User: An arginine sits on a loop just past a leucine-bearing helix in my target, an HTH asnC-type domain-containing protein from Xanthomonadaceae. How does the starting nanobody meet that site?

Target: MKALDEIDRKLIALLQDDARMPVSTLAKRVELSRSAVQERLARLEAGGVISQYTVRLGKTDSSVQAWLMINHAEGFTCDDVIDLLRSLPAIRLCHSLAGDVDLLALVESPSPAGLADVRERILLHRSVASVTTAVVLRTLFDRS

Starting nanobody: EVQLVESGGGLVQAGGSLRLSCVASGITISNDKLAWYRQPPGNERDWVATILRDGTEYADSVKGRFTVSRDNAKNTLYLQMNSLEPEDTATYYCWDQTKKIWGQGTLVTVSS

Predicted starting complex, target first:
């Protein structure tokens, strides 16, 4: 794995701010030719420093966002429930945690009924002891 | 006194059917996460099925053959077992996972 130089870091920062910034603009900002920038981006992508490009969708007023705090039943781990969790597209993010809560999952649903369905599906699973729901009232900021 | 009592076990030929009942007394089970487990002779207790409200889940080995249900008015959990195989021979237990209460078991023997 090659160490990142200052130009690599600047390119990454620009793309984190605007992933559709044209190569010509990137080249001006880092004071290189277009081809030099393209070669650096190809290396960052091939090396896994830039792992993917994706989109973040806007949210509607009718959508619901909630965190689910999930605890395993005795004798189980996340391995027992992970296939179920991956099968639920409303779950956008899931962490295994140290401490009193075993898993933390972010759920986004177009409706409160969809949130309830996800919660019930998880709680039904034999490896799950409890699910506690924390509905997001509003997002104060998001730097992700 | 709080207890879960299973009944309906017995001897049945392969391909046959049985319905097990688990009657709760001293508690109300209508909102609880309930399950059936079974313990084959000389083996550990294996999960069979779970019910929570209208949601059900089954072990792969019994999917399509067994149906878990409950009757809230009778405070009773059921397991309908169809197309029984000798491998289904076990002591069957009901389990209230919410309250952590086991029943005492009912023996099912499936002969070939």
């Amino acid at each position: 794995m090659k160490a990142l130089d200052e130009i690599d870091r600047k390119l990454i920062a620009l793309l984190q701010d605007d992933a559709r910034m044209p190569v010509s603009t990137l080249a001006k900002r880092v004071e290189l030719s277009r081809s030099a920038v393209q070669e650096r981006l190809a290396r960052l992508e091939a090396g896994g420093v830039i792992s993917q490009y994706t989109v973040r969708l806007g949210k509607t007023d009718s959508s619901v966002q909630a965190w689910l705090m999930i605890n395993h039943a005795e004798g189980f781990t996340c391995d027992d429930v992970i296939d179920l969790l991956r099968s639920l597209p409303a779950i956008r993010l899931c962490h295994s945690l140290a401490g009193d809560v075993d898993l933390l999952a972010l759920v986004e649903s177009p409706s409160p009924a969809g949130l309830a369905d996800v919660r019930e599906r998880i709680l039904l699973h034999r490896s799950v002891a409890s699910v506690t729901t924390a509905v997001v009232l509003r997002t104060l900021f998001d730097r992700s | 006194e709080v207890q879960l009592v299973e009944s309906g076990g017995g001897l049945v030929q392969a391909g046959g059917s049985l319905r097990l009942s688990c009657v709760a007394s001293g508690i109300t089970i209508s909102n609880d996460k309930l399950a059936w487990y079974r313990q084959p002779p000389g083996n550990e207790r294996d999960w069979v099925a779970t019910i929570l409200r209208d949601g059900t889940e089954y072990a792969d080995s019994v999917k399509g053959r067994f149906t878990v249900s409950r009757d809230n008015a009778k405070n009773t959990l059921y397991l309908q077992m169809n197309s029984l195989e000798p491998e289904d021979t076990a002591t069957y237990y009901c389990w209230d996972q919410t309250k952590k209460i086991w029943g005492q078991g009912t023996l099912v023997t499936v002969s070939s």

Model: All structures and binding outcomes here are computed rather than measured. With each chain numbered sequentially, not by an antibody scheme, that arginine is the target's Arg126, and the binder's framework Trp47 rests against it. Lys33 in CDR1 hydrogen-bonds to the target backbone at Leu123, Leu124, His125 and Val128. In CDR2, Leu52 and Glu57 lie against the end of the helix, and Arg53 pairs with target Glu120. Gln97 in CDR3 bonds to the backbone of target Val128.

User: Would you expect mutating the binder's lysine 33 to aspartate and threonine 56 to phenylalanine to help it engage?

Model: No, they should hinder engagement. The parent's Lys33 offers a positive amine to the target backbone, while Thr56 in CDR2 only grazes target Leu124. The mutant has no reliable pose. A short, negative aspartate probably suits backbone carbonyls poorly, though either mutation could be responsible.

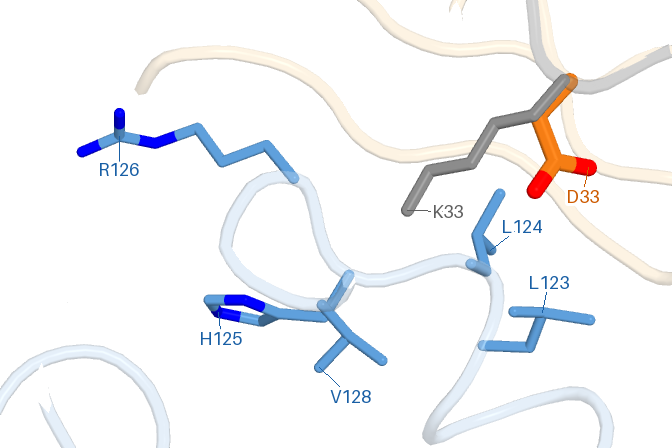
Lysine 33 to aspartate is overlaid on the parent's pose, with the old side chain gray, the new one orange, and target Leu123 to Arg126 and Val128 blue. These views use one predicted model apiece and draw its polar contacts as dashes; the discussion ignores those that don't recur across predictions.

User: Does the glutamine 97 to tyrosine mutant outperform the parent?

Model: No, it is predicted to underperform. Tyrosine removes the amide that bonds to target Val128, which may matter in this pose. Where the ring would settle is uncertain.

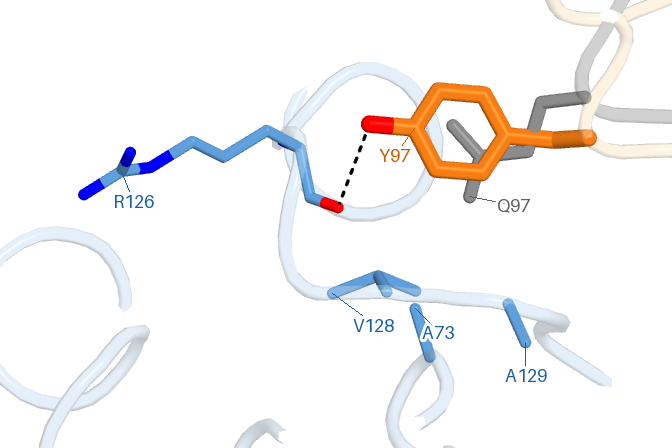
Glutamine 97 to tyrosine appears with target Ala73, Arg126, Val128 and Ala129.

User: With lysine 33 to glycine and threonine 56 to asparagine, does the binder retain less affinity?

Model: Yes, its predicted affinity is lower. Glycine has no side chain to reach the target backbone or lean on Leu124 as lysine does. That is a plausible cause, but the mutations come together and yield no dependable complex.

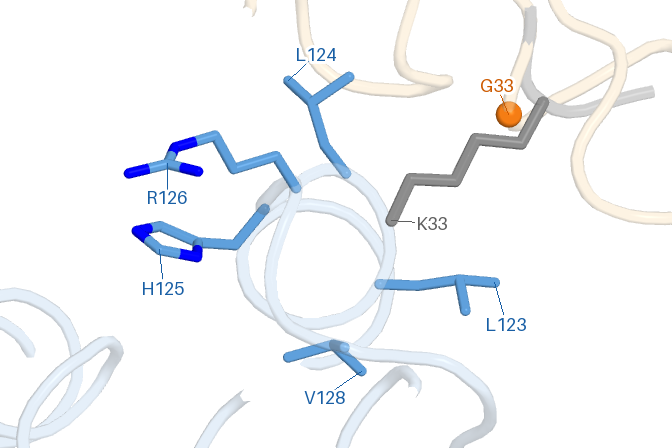
Lysine 33 to glycine is overlaid on the parent's pose beside target Leu123 to Arg126 and Val128.

User: Do arginine 53 to lysine and threonine 56 to isoleucine compromise recognition?

Model: No, predicted recognition is about the same, so the parent stays. Arg53 pairs with target Glu120 but also lies near the like-charged Arg119. Lysine keeps the charge, and Thr56 has little contact to lose, which may explain the tie, although the mutant's placement is unresolved.

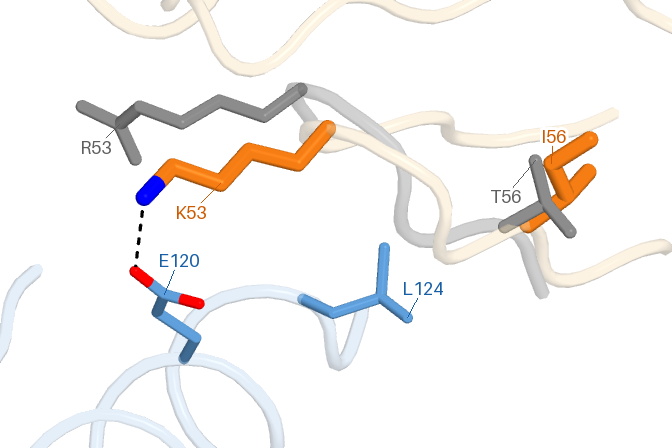
Arginine 53 to lysine and threonine 56 to isoleucine appear with target Glu120 and Leu124.

User: Do lysine 33 to methionine and glutamine 97 to methionine disrupt association?

Model: Yes, modelled association weakens. Both original side chains hydrogen-bond to the target backbone, meeting at Val128. Methionine has similar reach but no donor group, so lost hydrogen bonds are a reasonable guess in the absence of a clear pose.

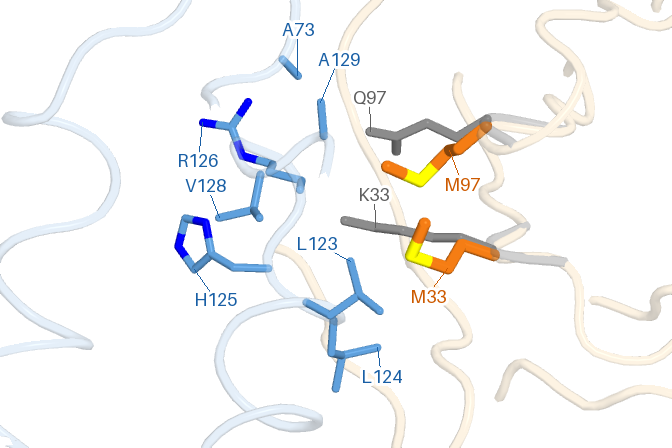
Lysine 33 to methionine and glutamine 97 to methionine are overlaid on the parent's pose near target Leu123 to Arg126, Val128 and Ala129.

User: Would leucine 52 to lysine with arginine 53 to asparagine raise or lower binding?

Model: Lower it, the predictions say. The pair puts a charge where Leu52 touches target Leu123 and Leu124, and removes the charge that pairs with Glu120. Either could hurt, and no trustworthy structure separates them.

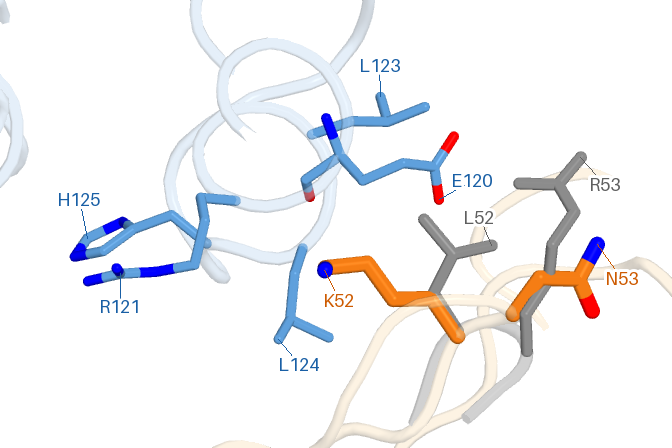
Leucine 52 to lysine and arginine 53 to asparagine are overlaid on the parent's pose near target Glu120, Leu123 and Leu124.

User: Would you expect tryptophan 95 to arginine to help engagement?

Model: Yes, it should help greatly, and this mutant becomes the parent. Neither side chain at this CDR3 position holds a steady target contact, but the pose shifts. Framework Tyr37 now lies against target Glu74 and bonds to its backbone, and Trp47 gains target Phe76. Arg53 escapes target Arg119, while Lys33 stops packing against Leu124 and Glu57 leaves His125. The benefit seems indirect, arising from how the binder sits.

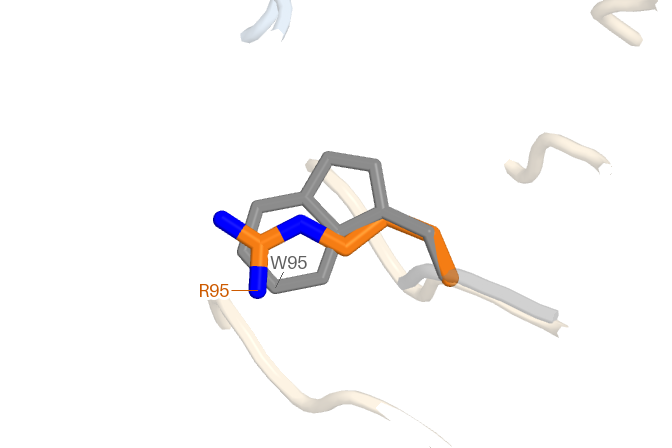
Tryptophan 95 to arginine is shown with the earlier binder laid onto the new pose and no target residue near enough to draw.

User: Is it correct that lysine 33 to arginine outperforms this parent?

Model: No, it is predicted to do far worse. Lys33 still bonds to the backbone of target Leu123, His125 and Val128, whereas the mutant cannot be placed reliably. Charge alone appears insufficient: the broad guanidinium may not fit where a compact amine does.

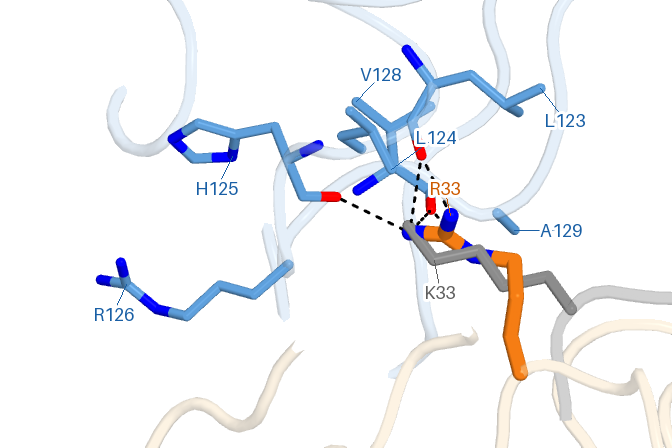
Lysine 33 to arginine appears with target Leu123 to Arg126, Val128 and Ala129.

User: Does the mutant with glycine 55 to arginine and lysine 99 to asparagine retain less affinity?

Model: Yes, far less in the predictions. Arg55 in CDR2 gains a contact with target Leu124 that glycine lacks, and position 99 in CDR3 has no stable contact before or after. These contacts do not explain the drop.

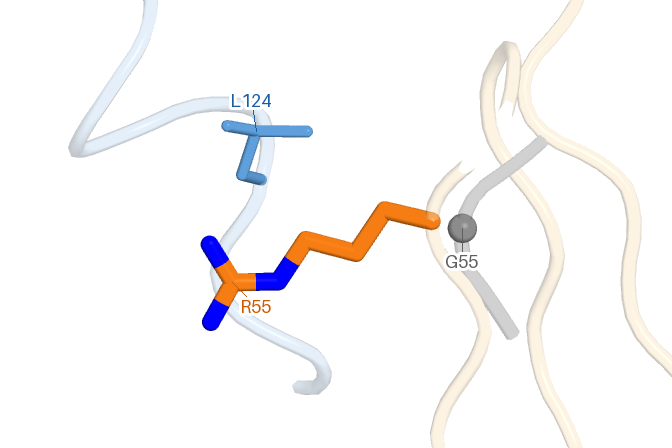
Glycine 55 to arginine appears beside target Leu124.

User: Does glutamate 57 to glutamine compromise recognition?

Model: No, computed recognition is essentially unaffected, and Glu57 stays. In the shifted pose it lies against target Arg126 and forms a salt bridge with it. Glutamine keeps the packing and bonds to that residue's backbone instead, apparently an even trade.

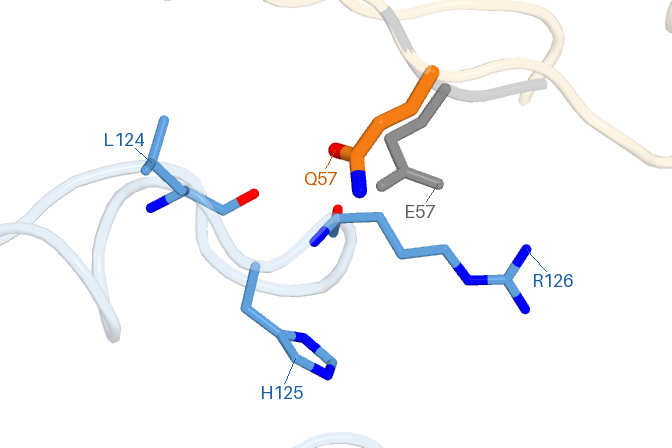
Glutamate 57 to glutamine appears with target Leu124, His125 and Arg126.

User: Do glutamine 97 to tyrosine and threonine 98 to glutamine disrupt association?

Model: No, predicted association improves, and both pass into the new parent. Gln97 by now rests on target Ala129, and tyrosine extends that contact to Ala73. Gln98 bonds to the Ala129 backbone, where threonine has no lasting contact. The same tyrosine is unfavorable in the starting design, so its value probably depends on the shifted pose.

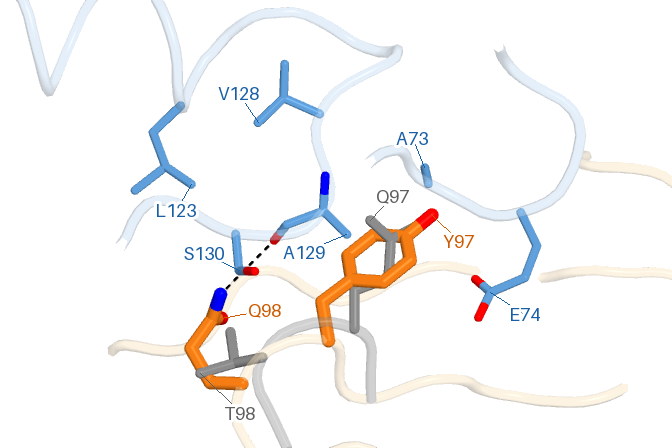
Glutamine 97 to tyrosine and threonine 98 to glutamine appear with target Ala73, Glu74, Ala129 and Ser130.

User: Would arginine 95 to asparagine with tyrosine 97 to valine raise or lower binding?

Model: They are expected to lower it sharply. In this parent Arg95 forms a salt bridge with target Glu74, which asparagine loses. Valine still touches both target alanines, but Leu52 parts from target Leu123 and Gln98 loses its backbone bond. Either mutation could drive this wider loosening.

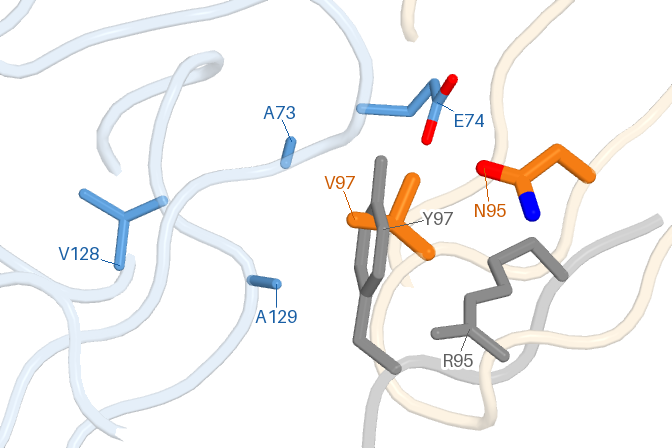
Arginine 95 to asparagine and tyrosine 97 to valine appear with target Ala73, Glu74, Val128 and Ala129.

User: Would you expect reverting glutamine 98 to threonine to help?

Model: No, predicted engagement seems unaffected, and the parent keeps Gln98. The bond to target Ala129 disappears at little cost, suggesting that Tyr97 supplies most of the gain from that earlier pair.

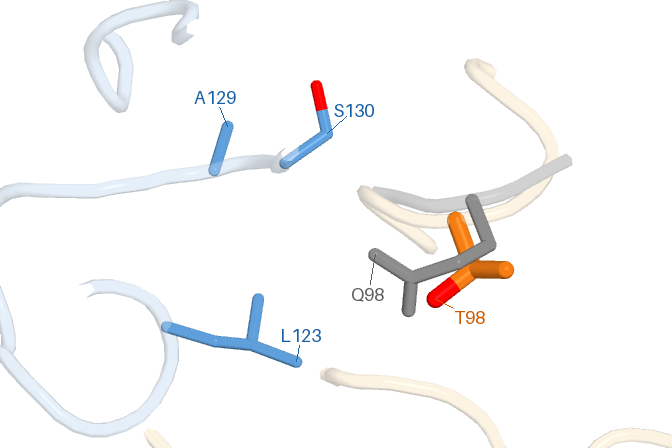
Glutamine 98 to threonine appears with target Leu123, Ala129 and Ser130.

User: Does reverting tyrosine 97 to glutamine give a mutant that outperforms the parent?

Model: No, it is predicted to fall far short. Glutamine still touches target Ala73 and Ala129, yet the binder loses Arg95's salt bridge and Gln98's backbone bond. The ring may hold CDR3 where its neighbors can reach their partners.

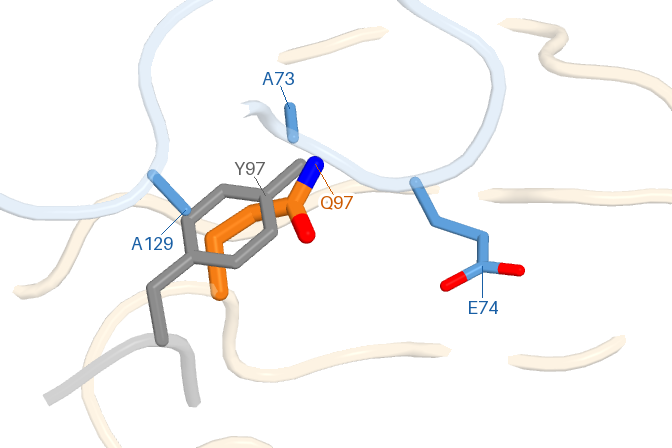
Tyrosine 97 to glutamine appears with target Ala73, Glu74 and Ala129.

User: Does the lysine 33 to isoleucine mutant retain less affinity?

Model: Yes, its computed affinity is far lower. Branched, nonpolar isoleucine cannot replace lysine's bonds to target Leu123, His125 and Val128, and no convincing pose emerges. Carbonyls left exposed at the end of a helix favor a positive donor, which probably explains why lysine suits this spot.

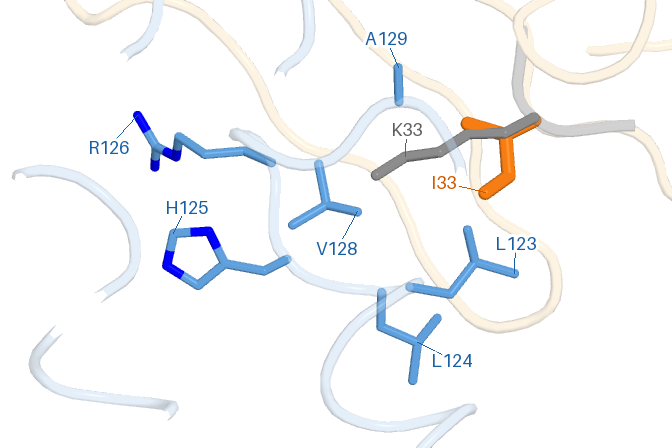
Lysine 33 to isoleucine is overlaid on the parent's pose beside target Leu123 to Arg126, Val128 and Ala129.

User: Do leucine 52 to tyrosine and tyrosine 97 to arginine compromise recognition?

Model: Yes, predicted recognition suffers badly. Tyrosine may crowd the target leucines that Leu52 touches, and arginine brings a charge to the alanines under Tyr97. With the pose uncertain, this pair alone cannot show which matters.

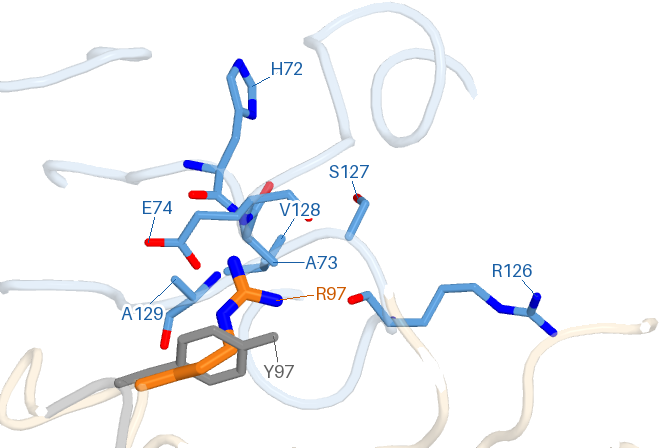
Tyrosine 97 to arginine is overlaid on the parent's pose near target Ala73, Glu74 and Arg126 to Ala129.

User: Does glycine 55 to tryptophan disrupt association?

Model: No, modelled association is stronger, and Trp55 joins the parent. Glycine makes no steady contact, whereas the indole lies across target Leu124, His125 and Arg126. A broad, neutral ring plausibly covers this surface better than the earlier arginine, which reaches only Leu124.

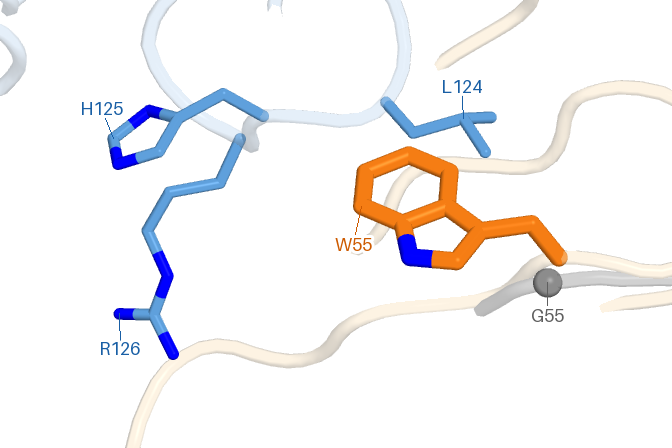
Glycine 55 to tryptophan appears with target Leu124, His125 and Arg126.

User: Would tyrosine 97 to arginine on its own raise or lower binding?

Model: It is expected to lower it greatly. The ring against target Ala73 and Ala129 is gone, and the mutant has no well-defined pose. Arginine is thus enough for a large predicted loss with Leu52 intact, perhaps because a flexible, charged chain fits this small nonpolar patch poorly.

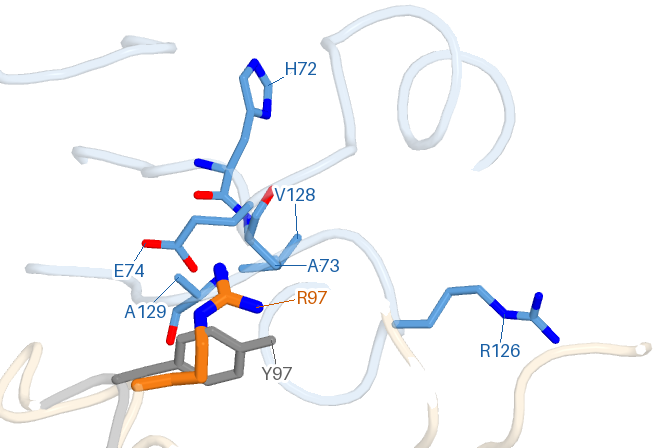
Tyrosine 97 to arginine is overlaid on the parent's pose near target His72 to Glu74, Val128 and Ala129.

User: Which design is best overall?

Model: The one combining tryptophan 95 to arginine, glutamine 97 to tyrosine, threonine 98 to glutamine and glycine 55 to tryptophan. It is predicted to bind far better than the start, with a confidently modelled interface.

Final nanobody: EVQLVESGGGLVQAGGSLRLSCVASGITISNDKLAWYRQPPGNERDWVATILRDWTEYADSVKGRFTVSRDNAKNTLYLQMNSLEPEDTATYYCRDYQKKIWGQGTLVTVSS

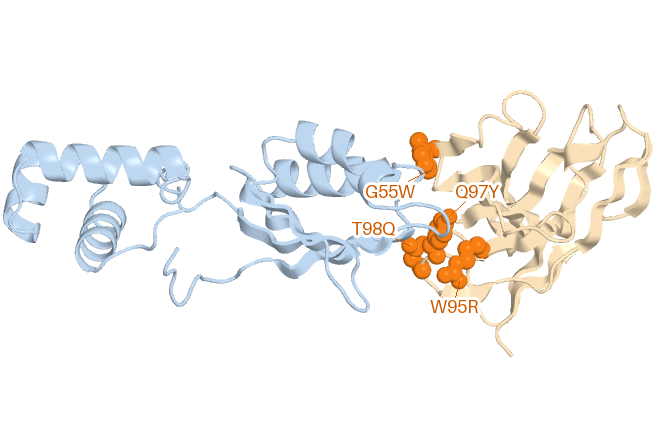
The whole complex shows the target in pale blue and the binder in pale orange, with side chains that differ from the start as orange spheres.

User: What does this target want from a binder?

Model: The predictions favor lysine at binder position 33, bonding to the target backbone around the end of the helix. They favor arginine at 95, which brings a pose with Tyr37 on target Glu74 and Trp47 on Phe76 and Arg126, and which itself pairs with Glu74 in the final design. In that pose they reward aromatic rings: tyrosine at 97 against target Ala73 and Ala129, and tryptophan at 55 across Leu124 to Arg126.

Leucine at 52 against the target leucines and a positive residue at 53 near Glu120 look worth keeping, though that evidence comes from paired mutations. Position 57 accepts glutamate or glutamine, and 98 glutamine or threonine. The predictions argue against replacing Lys33, even with arginine, and against trading Tyr97 for glutamine or arginine once the pose has shifted.